Biochemist: The target is a cupin domain-containing protein: MHITDCRQGRYGRVMDGSLLAEVLHPERAGMPAFGCSIARAIVREGEATLPHRLRKSAEVYYILAGAGIMHLGSASAAVRADMLVYIPPGTVQWIENTGTGDLVFLCIVDPSWQPADEELIG

The starting binder is a nanobody, numbered sequentially along its chain: EVQLLESGGGEVQPGGSLRLSCAASGFTISSYAMSWYRQAPGKQREWVSTITLQGKTVYAESVKGRFTISRDNAKNTLYLQMSSLRAEDTAVYYCAALKFRGYRQPVEDEANYDYWGQGTLVTVKP

Structure prediction before any mutation:
């Protein structure tokens, strides 16, 4: 049985300044076999991620708490808790926290996230 | 040969200010995430602040609002402006460089940093 309390994950600042804990990745020791990876991200009030894309992997954000604006390419839409965003491979993405308190979401990446797949866009 | 050389440390009264510098040679700091770490006597080295390749700045909660990280790419130099200094800020301050390996690269994990300076001592008098 594999159970993780993701609120107790090891959060740290990442290259765009958001807080992130990787909570499932099949290439980490002791992890179950799985085709994708899952991270839990926190964007503080008034902050945003930097524009970036994954070249080969698709990504899903599942919003756990808060409110924000999701940007995909030139399009944008408001998001709030219990919304899901599908992000196709190669799509420039960034999300901003427009609400009060933290914007918290899962990042599900399929195939599992790899450093070499990621590009920061100015 | 890669070098990071910190300077600007010294003694200061509580509430005072200091500006630390870190001169880099052998690589271009604009291609790296640049960080300050500190180590108080008898303590583990701890992350203080990072400036990313794109200029985003992030701070440990203990220093947020009091410290400002910046860089001058033309001088290949990283800075830390410290104000409202407290006794708990007494430590050896280290400059460190982290090569970009994806946006999810943690900036707080000292084990992943590629280059380190030798440190400069900051002492805040009791």
């Amino acid at each position: 049985m594999h159970i993780t309390d993701c609120r107790q994950g090891r959060y740290g600042r990442v290259m765009d300044g958001s807080l992130l804990a990787e909570v499932l990745h099949p290439e980490r020791a002791g992890m179950p076999a799985f085709g994708c990876s899952i991270a839990r991200a926190i964007v503080r009030e008034g902050e945003a991620t930097l524009p970036h894309r994954l070249r080969k992997s698709a990504e899903v954000y599942y919003i756990l708490a808060g409110a924000g604006i999701m940007h995909l390419g030139s399009a944008s839409a408001a998001v709030r808790a219990d919304m899901l965003v599908y992000i196709p491979p190669g799509t420039v993405q960034w999300i901003e926290n427009t609400g009060t308190g933290d914007l918290v979401f899962l990042c599900i990446v399929d195939p599992s996230w790899q450093p070499a797949d990621e590009e920061l866009i100015g | 040969e890669v070098q990071l050389l910190e300077s600007g440390g010294g003694e200061v009264q509580p509430g005072g200010s200091l500006r630390l510098s870190c001169a880099a040679s052998g690589f271009t700091i604009s291609s790296y995430a640049m960080s300050w770490y500190r180590q108080a006597p008898g303590k583990q080295r701890e992350w203080v602040s990072t400036i990313t390749l794109q200029g985003k700045t992030v701070y440990a909660e203990s220093v947020k609002g009091r410290f400002t990280i910046s860089r001058d790419n033309a001088k290949n130099t990283l800075y830390l402006q410290m104000s409202s200094l407290r006794a708990e800020d007494t430590a050896v301050y280290y400059c460190a460089a982290l090569k970009f390996r994806g946006y999810r690269q943690p900036v707080e994990d000292e084990a992943n940093y590629d280059y380190w300076g030798q440190g400069t001592l900051v002492t805040v008098k009791p």

Structural biologist: All the structures and outcomes here are computed predictions, and none has been checked by experiment.

Biochemist: Does the R101W mutation in the binder's CDR3 loop enhance binding?

Structural biologist: No, it reduces predicted binding. Neither the arginine nor the tryptophan version can be placed reliably on the target, so there are no contacts to explain why. The starting design remains the current lead.

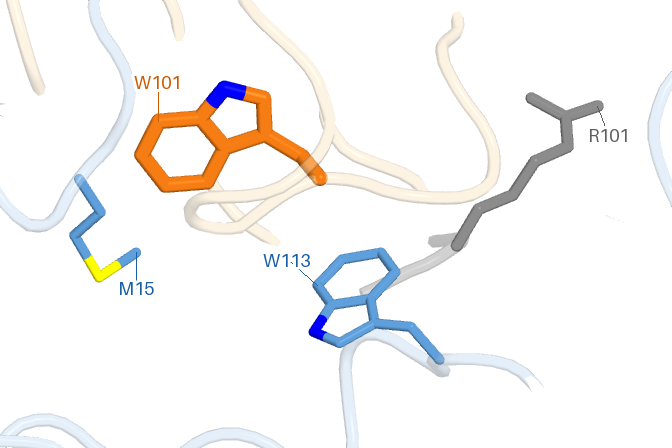
R101W with the old binder laid onto the new pose, showing the old side chain in gray, the new one in orange, and target M15 and W113 in blue. In every panel, a dashed line is a polar contact in that particular model; the description keeps to bonds found in a majority of the models.

Biochemist: Assess whether P106R, also in CDR3, damages binding.

Structural biologist: It doesn't; predicted binding improves greatly, and this becomes the current lead. The binder now has a well-defined pose, with R106 lying against target R10, despite their like charges, and hydrogen bonding to the backbone of target R10 and Y11. Those bonds may help, as may freeing the loop from proline's rigid ring.

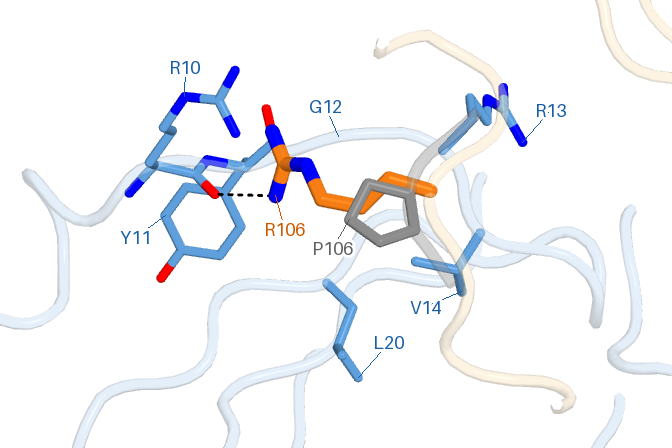
P106R with target R10, Y11, G12 and R13.

Biochemist: Evaluate the effect of Y103A on affinity.

Structural biologist: Predicted affinity falls sharply. This CDR3 tyrosine nestles among target D16, L50, H52, E118 and L120 and hydrogen bonds to the backbone of target I121. Alanine keeps the main-chain bonds to target M15, D16 and E118 but cannot reach L50, L120 or I121. New contacts elsewhere in the loop apparently don't make up for the missing ring.

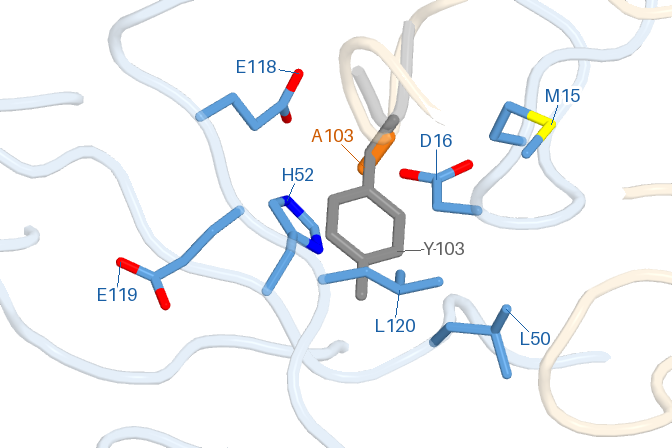
Y103A with target D16, L50, H52, E118 and L120.

Biochemist: Does V107Y enhance binding?

Structural biologist: No, modelled binding is much weaker. Binder V107 pairs its backbone with that of target R13 and rests against target R13 and M15. With tyrosine, no reliable pose emerges. A compact, beta-branched valine suits strand-like pairing, and the larger ring may not fit.

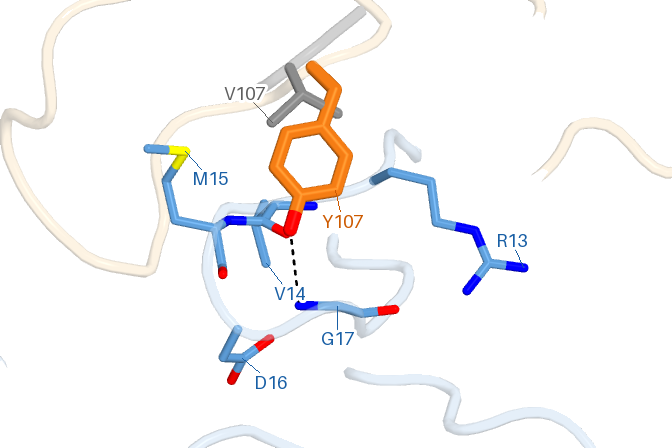
V107Y with target R13, V14 and M15.

Biochemist: Assess whether Q105P damages binding.

Structural biologist: It does; predicted binding suffers badly. Binder Q105 touches target M15 and shares a backbone hydrogen bond with it, whereas the proline design has no dependable placement. Proline lacks an amide hydrogen and restricts the chain, so it plausibly disrupts that pairing.

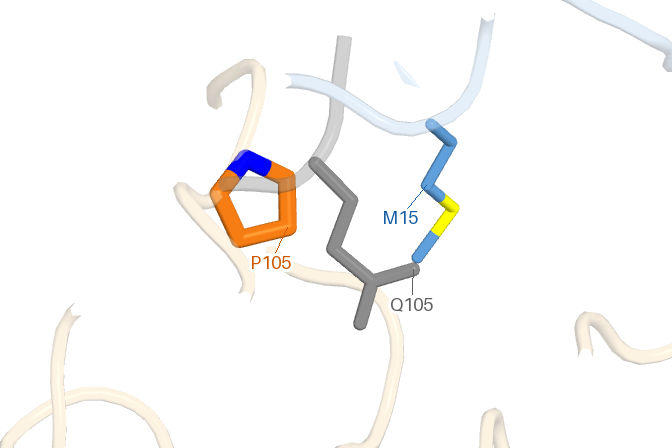
Q105P with target M15.

Biochemist: What is the effect of R104L on affinity?

Structural biologist: Computed affinity drops steeply. Binder R104 lies against target L20 and W113 and forms a salt bridge with target E59. Leucine leaves the pose uncertain, which suggests that a shorter, purely hydrophobic side chain cannot replace arginine's long stem and polar tip.

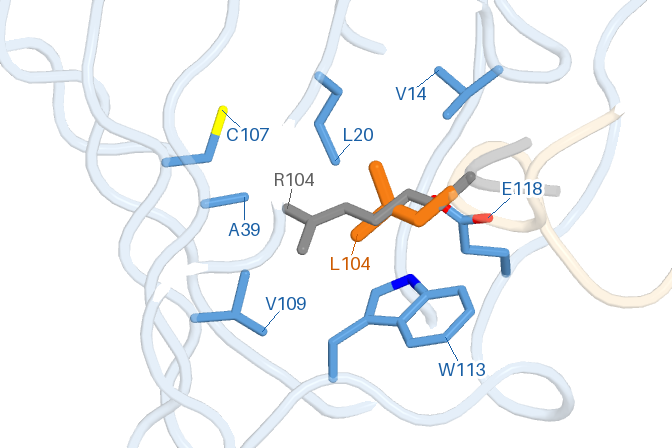
R104L with target V14, L20, A39 and W113.

Biochemist: Does E108D, further along CDR3, enhance binding?

Structural biologist: Yes, it enhances predicted binding and joins P106R in the current lead. Both acids contact target G12 and R13 and hydrogen bond to the R13 backbone. Nearby, binder R106 trades contacts with target R10 for one with G12, and binder Q105 loses its packing against target M15. The shorter aspartate may hold the same bond with less flexibility, but the contacts don't settle the cause.

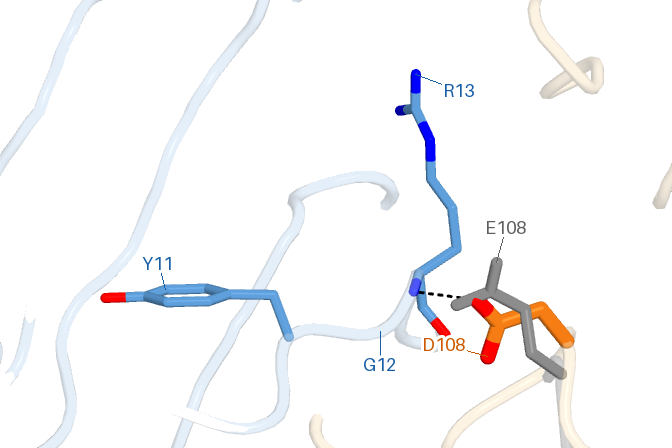
E108D with target Y11, G12 and R13.

Biochemist: With D108 in place, assess whether Y103A damages binding.

Structural biologist: It does; binding is expected to suffer heavily. Alanine retains the main-chain bonds but gives up packing with target M15, D16, L50 and L120, along with the bond to target I121. Backbone pairing alone seems insufficient here.

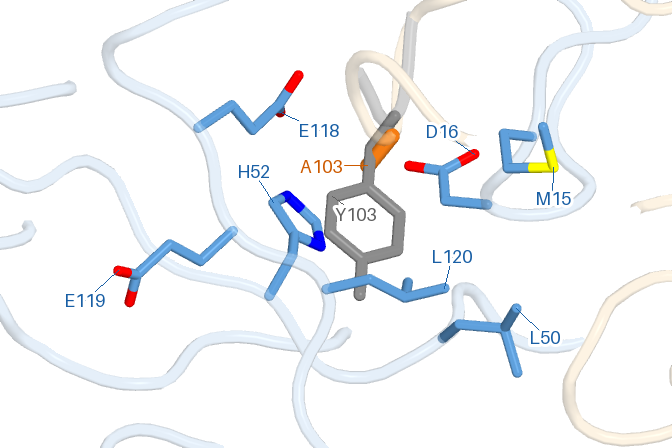
Y103A with target M15, D16, L50, H52 and L120.

Biochemist: Evaluate the effect of Y103G on affinity.

Structural biologist: Predicted affinity decreases greatly. Of the tyrosine's contacts, glycine keeps only the backbone bond to target M15. Binder Q105 loses its own bond to that residue, and binder R104 switches its salt bridge from target E59 to E22. Glycine probably both empties the site and loosens the loop.

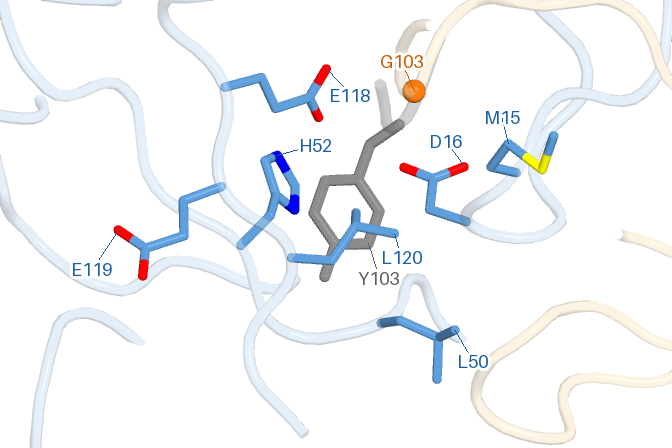
Y103G with target M15, D16, H52 and E118.

Biochemist: Does Y103H enhance binding?

Structural biologist: No, it reduces modelled binding, though less than alanine or glycine does. Histidine still sits against target D16, H52, E118 and L120 and adds a hydrogen bond to E118, but it loses packing with target M15 and L50 and the bond to I121. A smaller aromatic ring appears to be a partial substitute.

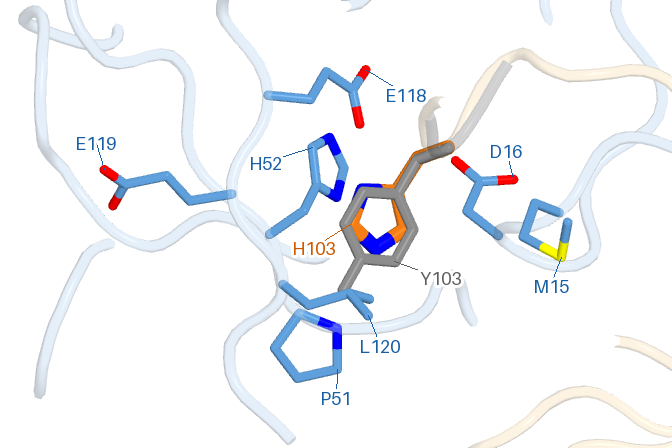
Y103H with target D16, H52, E118 and L120.

Biochemist: Assess whether F100S, earlier in CDR3, damages binding.

Structural biologist: It does; predicted binding is far poorer. Binder F100 spans the hydrophobic side chains of target M15 and L120, while the small, polar serine reaches only M15. Binder T52 and Q54 in CDR2 and K64 in the framework also lose contacts, so the ring may help seat the wider interface.

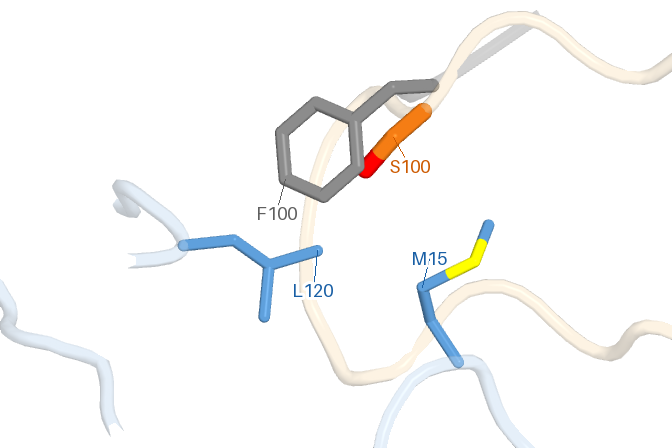
F100S with target M15 and L120.

Biochemist: How does R104F affect affinity?

Structural biologist: Computed affinity decreases markedly. Phenylalanine keeps contact with target L20 and W113 and adds A39, but cannot form the salt bridge to target E59. Next door, binder Y103 loses hydrogen bonds to target D16 and I121. As with leucine, hydrophobicity seems a poor replacement for arginine's flexible reach and charge.

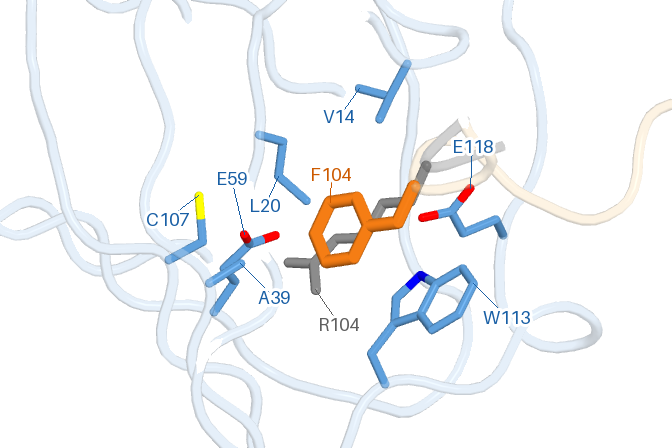
R104F with target L20, A39, E59 and W113.

Biochemist: Does Y103K enhance binding?

Structural biologist: No, it greatly reduces predicted binding. Lysine gains salt bridges with target D16 and E118, yet loses packing with target M15, L50 and L120 and the bonds to the backbone of D16 and I121. Despite its acidic residues, this site appears to favor a broad ring over a complementary charge.

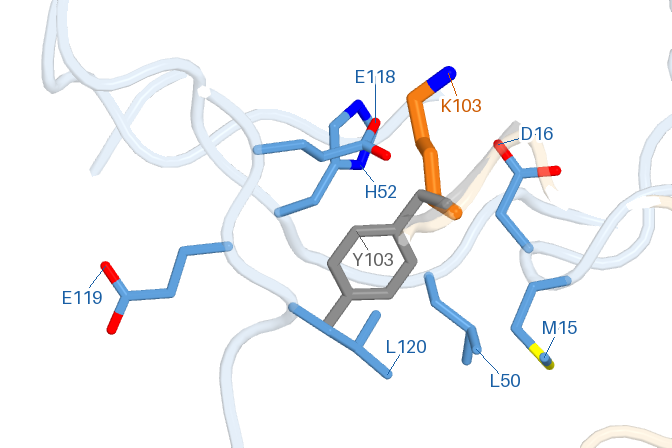
Y103K with target D16, L50, E118 and L120.

Biochemist: Assess whether L98W, near the start of CDR3, damages binding.

Structural biologist: It does; modelled binding suffers severely. Both side chains touch target M15, so the extra bulk finds no new partner. Other contacts shift: binder R106 and D108 leave target G12 and binder Q54 leaves target L50, while binder R104 reaches target C107. Tryptophan may push the loop out of its preferred position.

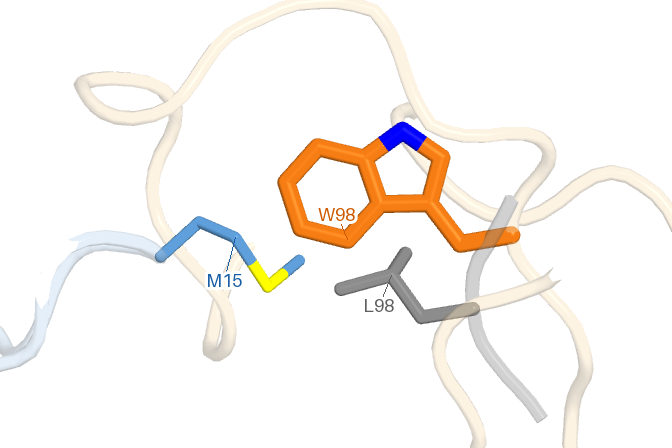
L98W with target M15.

Biochemist: Evaluate the effect of G102N on affinity.

Structural biologist: Predicted affinity increases, and the mutation is carried into the current lead. This CDR3 glycine only grazes target M15 and E118, whereas asparagine rests against target W113 and the helix residue P115. Binder Q105 also regains its packing with target M15. The added contact seems to outweigh several losses, including the salt bridge between binder R104 and target E59.

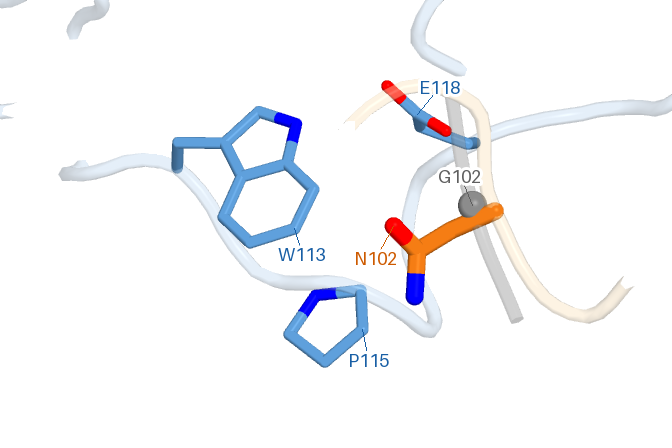
G102N with target W113, P115 and E118.

Biochemist: Does Y103A enhance binding with N102 beside it?

Structural biologist: No, predicted binding is much reduced. The main-chain bonds survive, but alanine packs only with target L120, where tyrosine also covers target M15, D16, L50, H52 and E118. The new neighbor apparently does not make the ring dispensable.

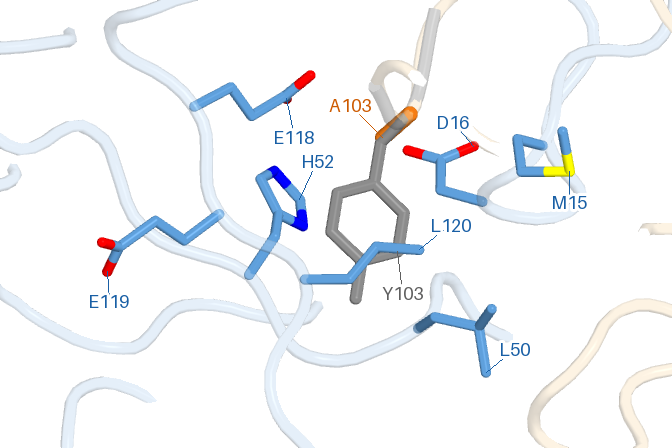
Y103A with target M15, D16, L50, H52, E118 and L120.

Biochemist: Which design is best overall?

Structural biologist: G102N/P106R/E108D, which has a confidently modelled interface and is predicted to bind far better than the start: EVQLLESGGGEVQPGGSLRLSCAASGFTISSYAMSWYRQAPGKQREWVSTITLQGKTVYAESVKGRFTISRDNAKNTLYLQMSSLRAEDTAVYYCAALKFRNYRQRVDDEANYDYWGQGTLVTVKP

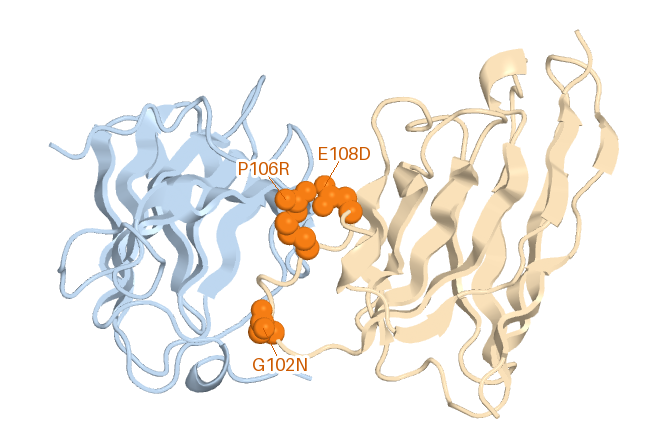
The whole final complex, with the target in pale blue, the binder in pale orange and the G102N/P106R/E108D side chains as orange spheres.

Biochemist: What does this target want from a binder?

Structural biologist: The predictions favor a CDR3 whose backbone, at binder positions 103, 105 and 107, pairs with target R13, M15 and D16. Proline is disfavored at both 105 and 106. Arginine does well at 106, although it touches only target G12 in the best design, so removing proline may be much of its benefit.

They favor tyrosine at binder 103 to fill the space among target D16, L50, H52, E118 and L120. Histidine falls short there, and alanine, glycine and lysine fall far short. At binder 104, arginine is preferred to leucine or phenylalanine, though its salt bridge cannot be the whole reason, since the best design lacks it.

Around target M15, the predictions favor hydrophobic side chains of matched size: binder L98, F100 and V107. At the edges, they prefer asparagine at binder 102 against target W113 and P115, and aspartate at binder 108 against target G12 and R13. They argue against bulky aromatics at 98 or 107, and against giving up the rings at 100 or 103.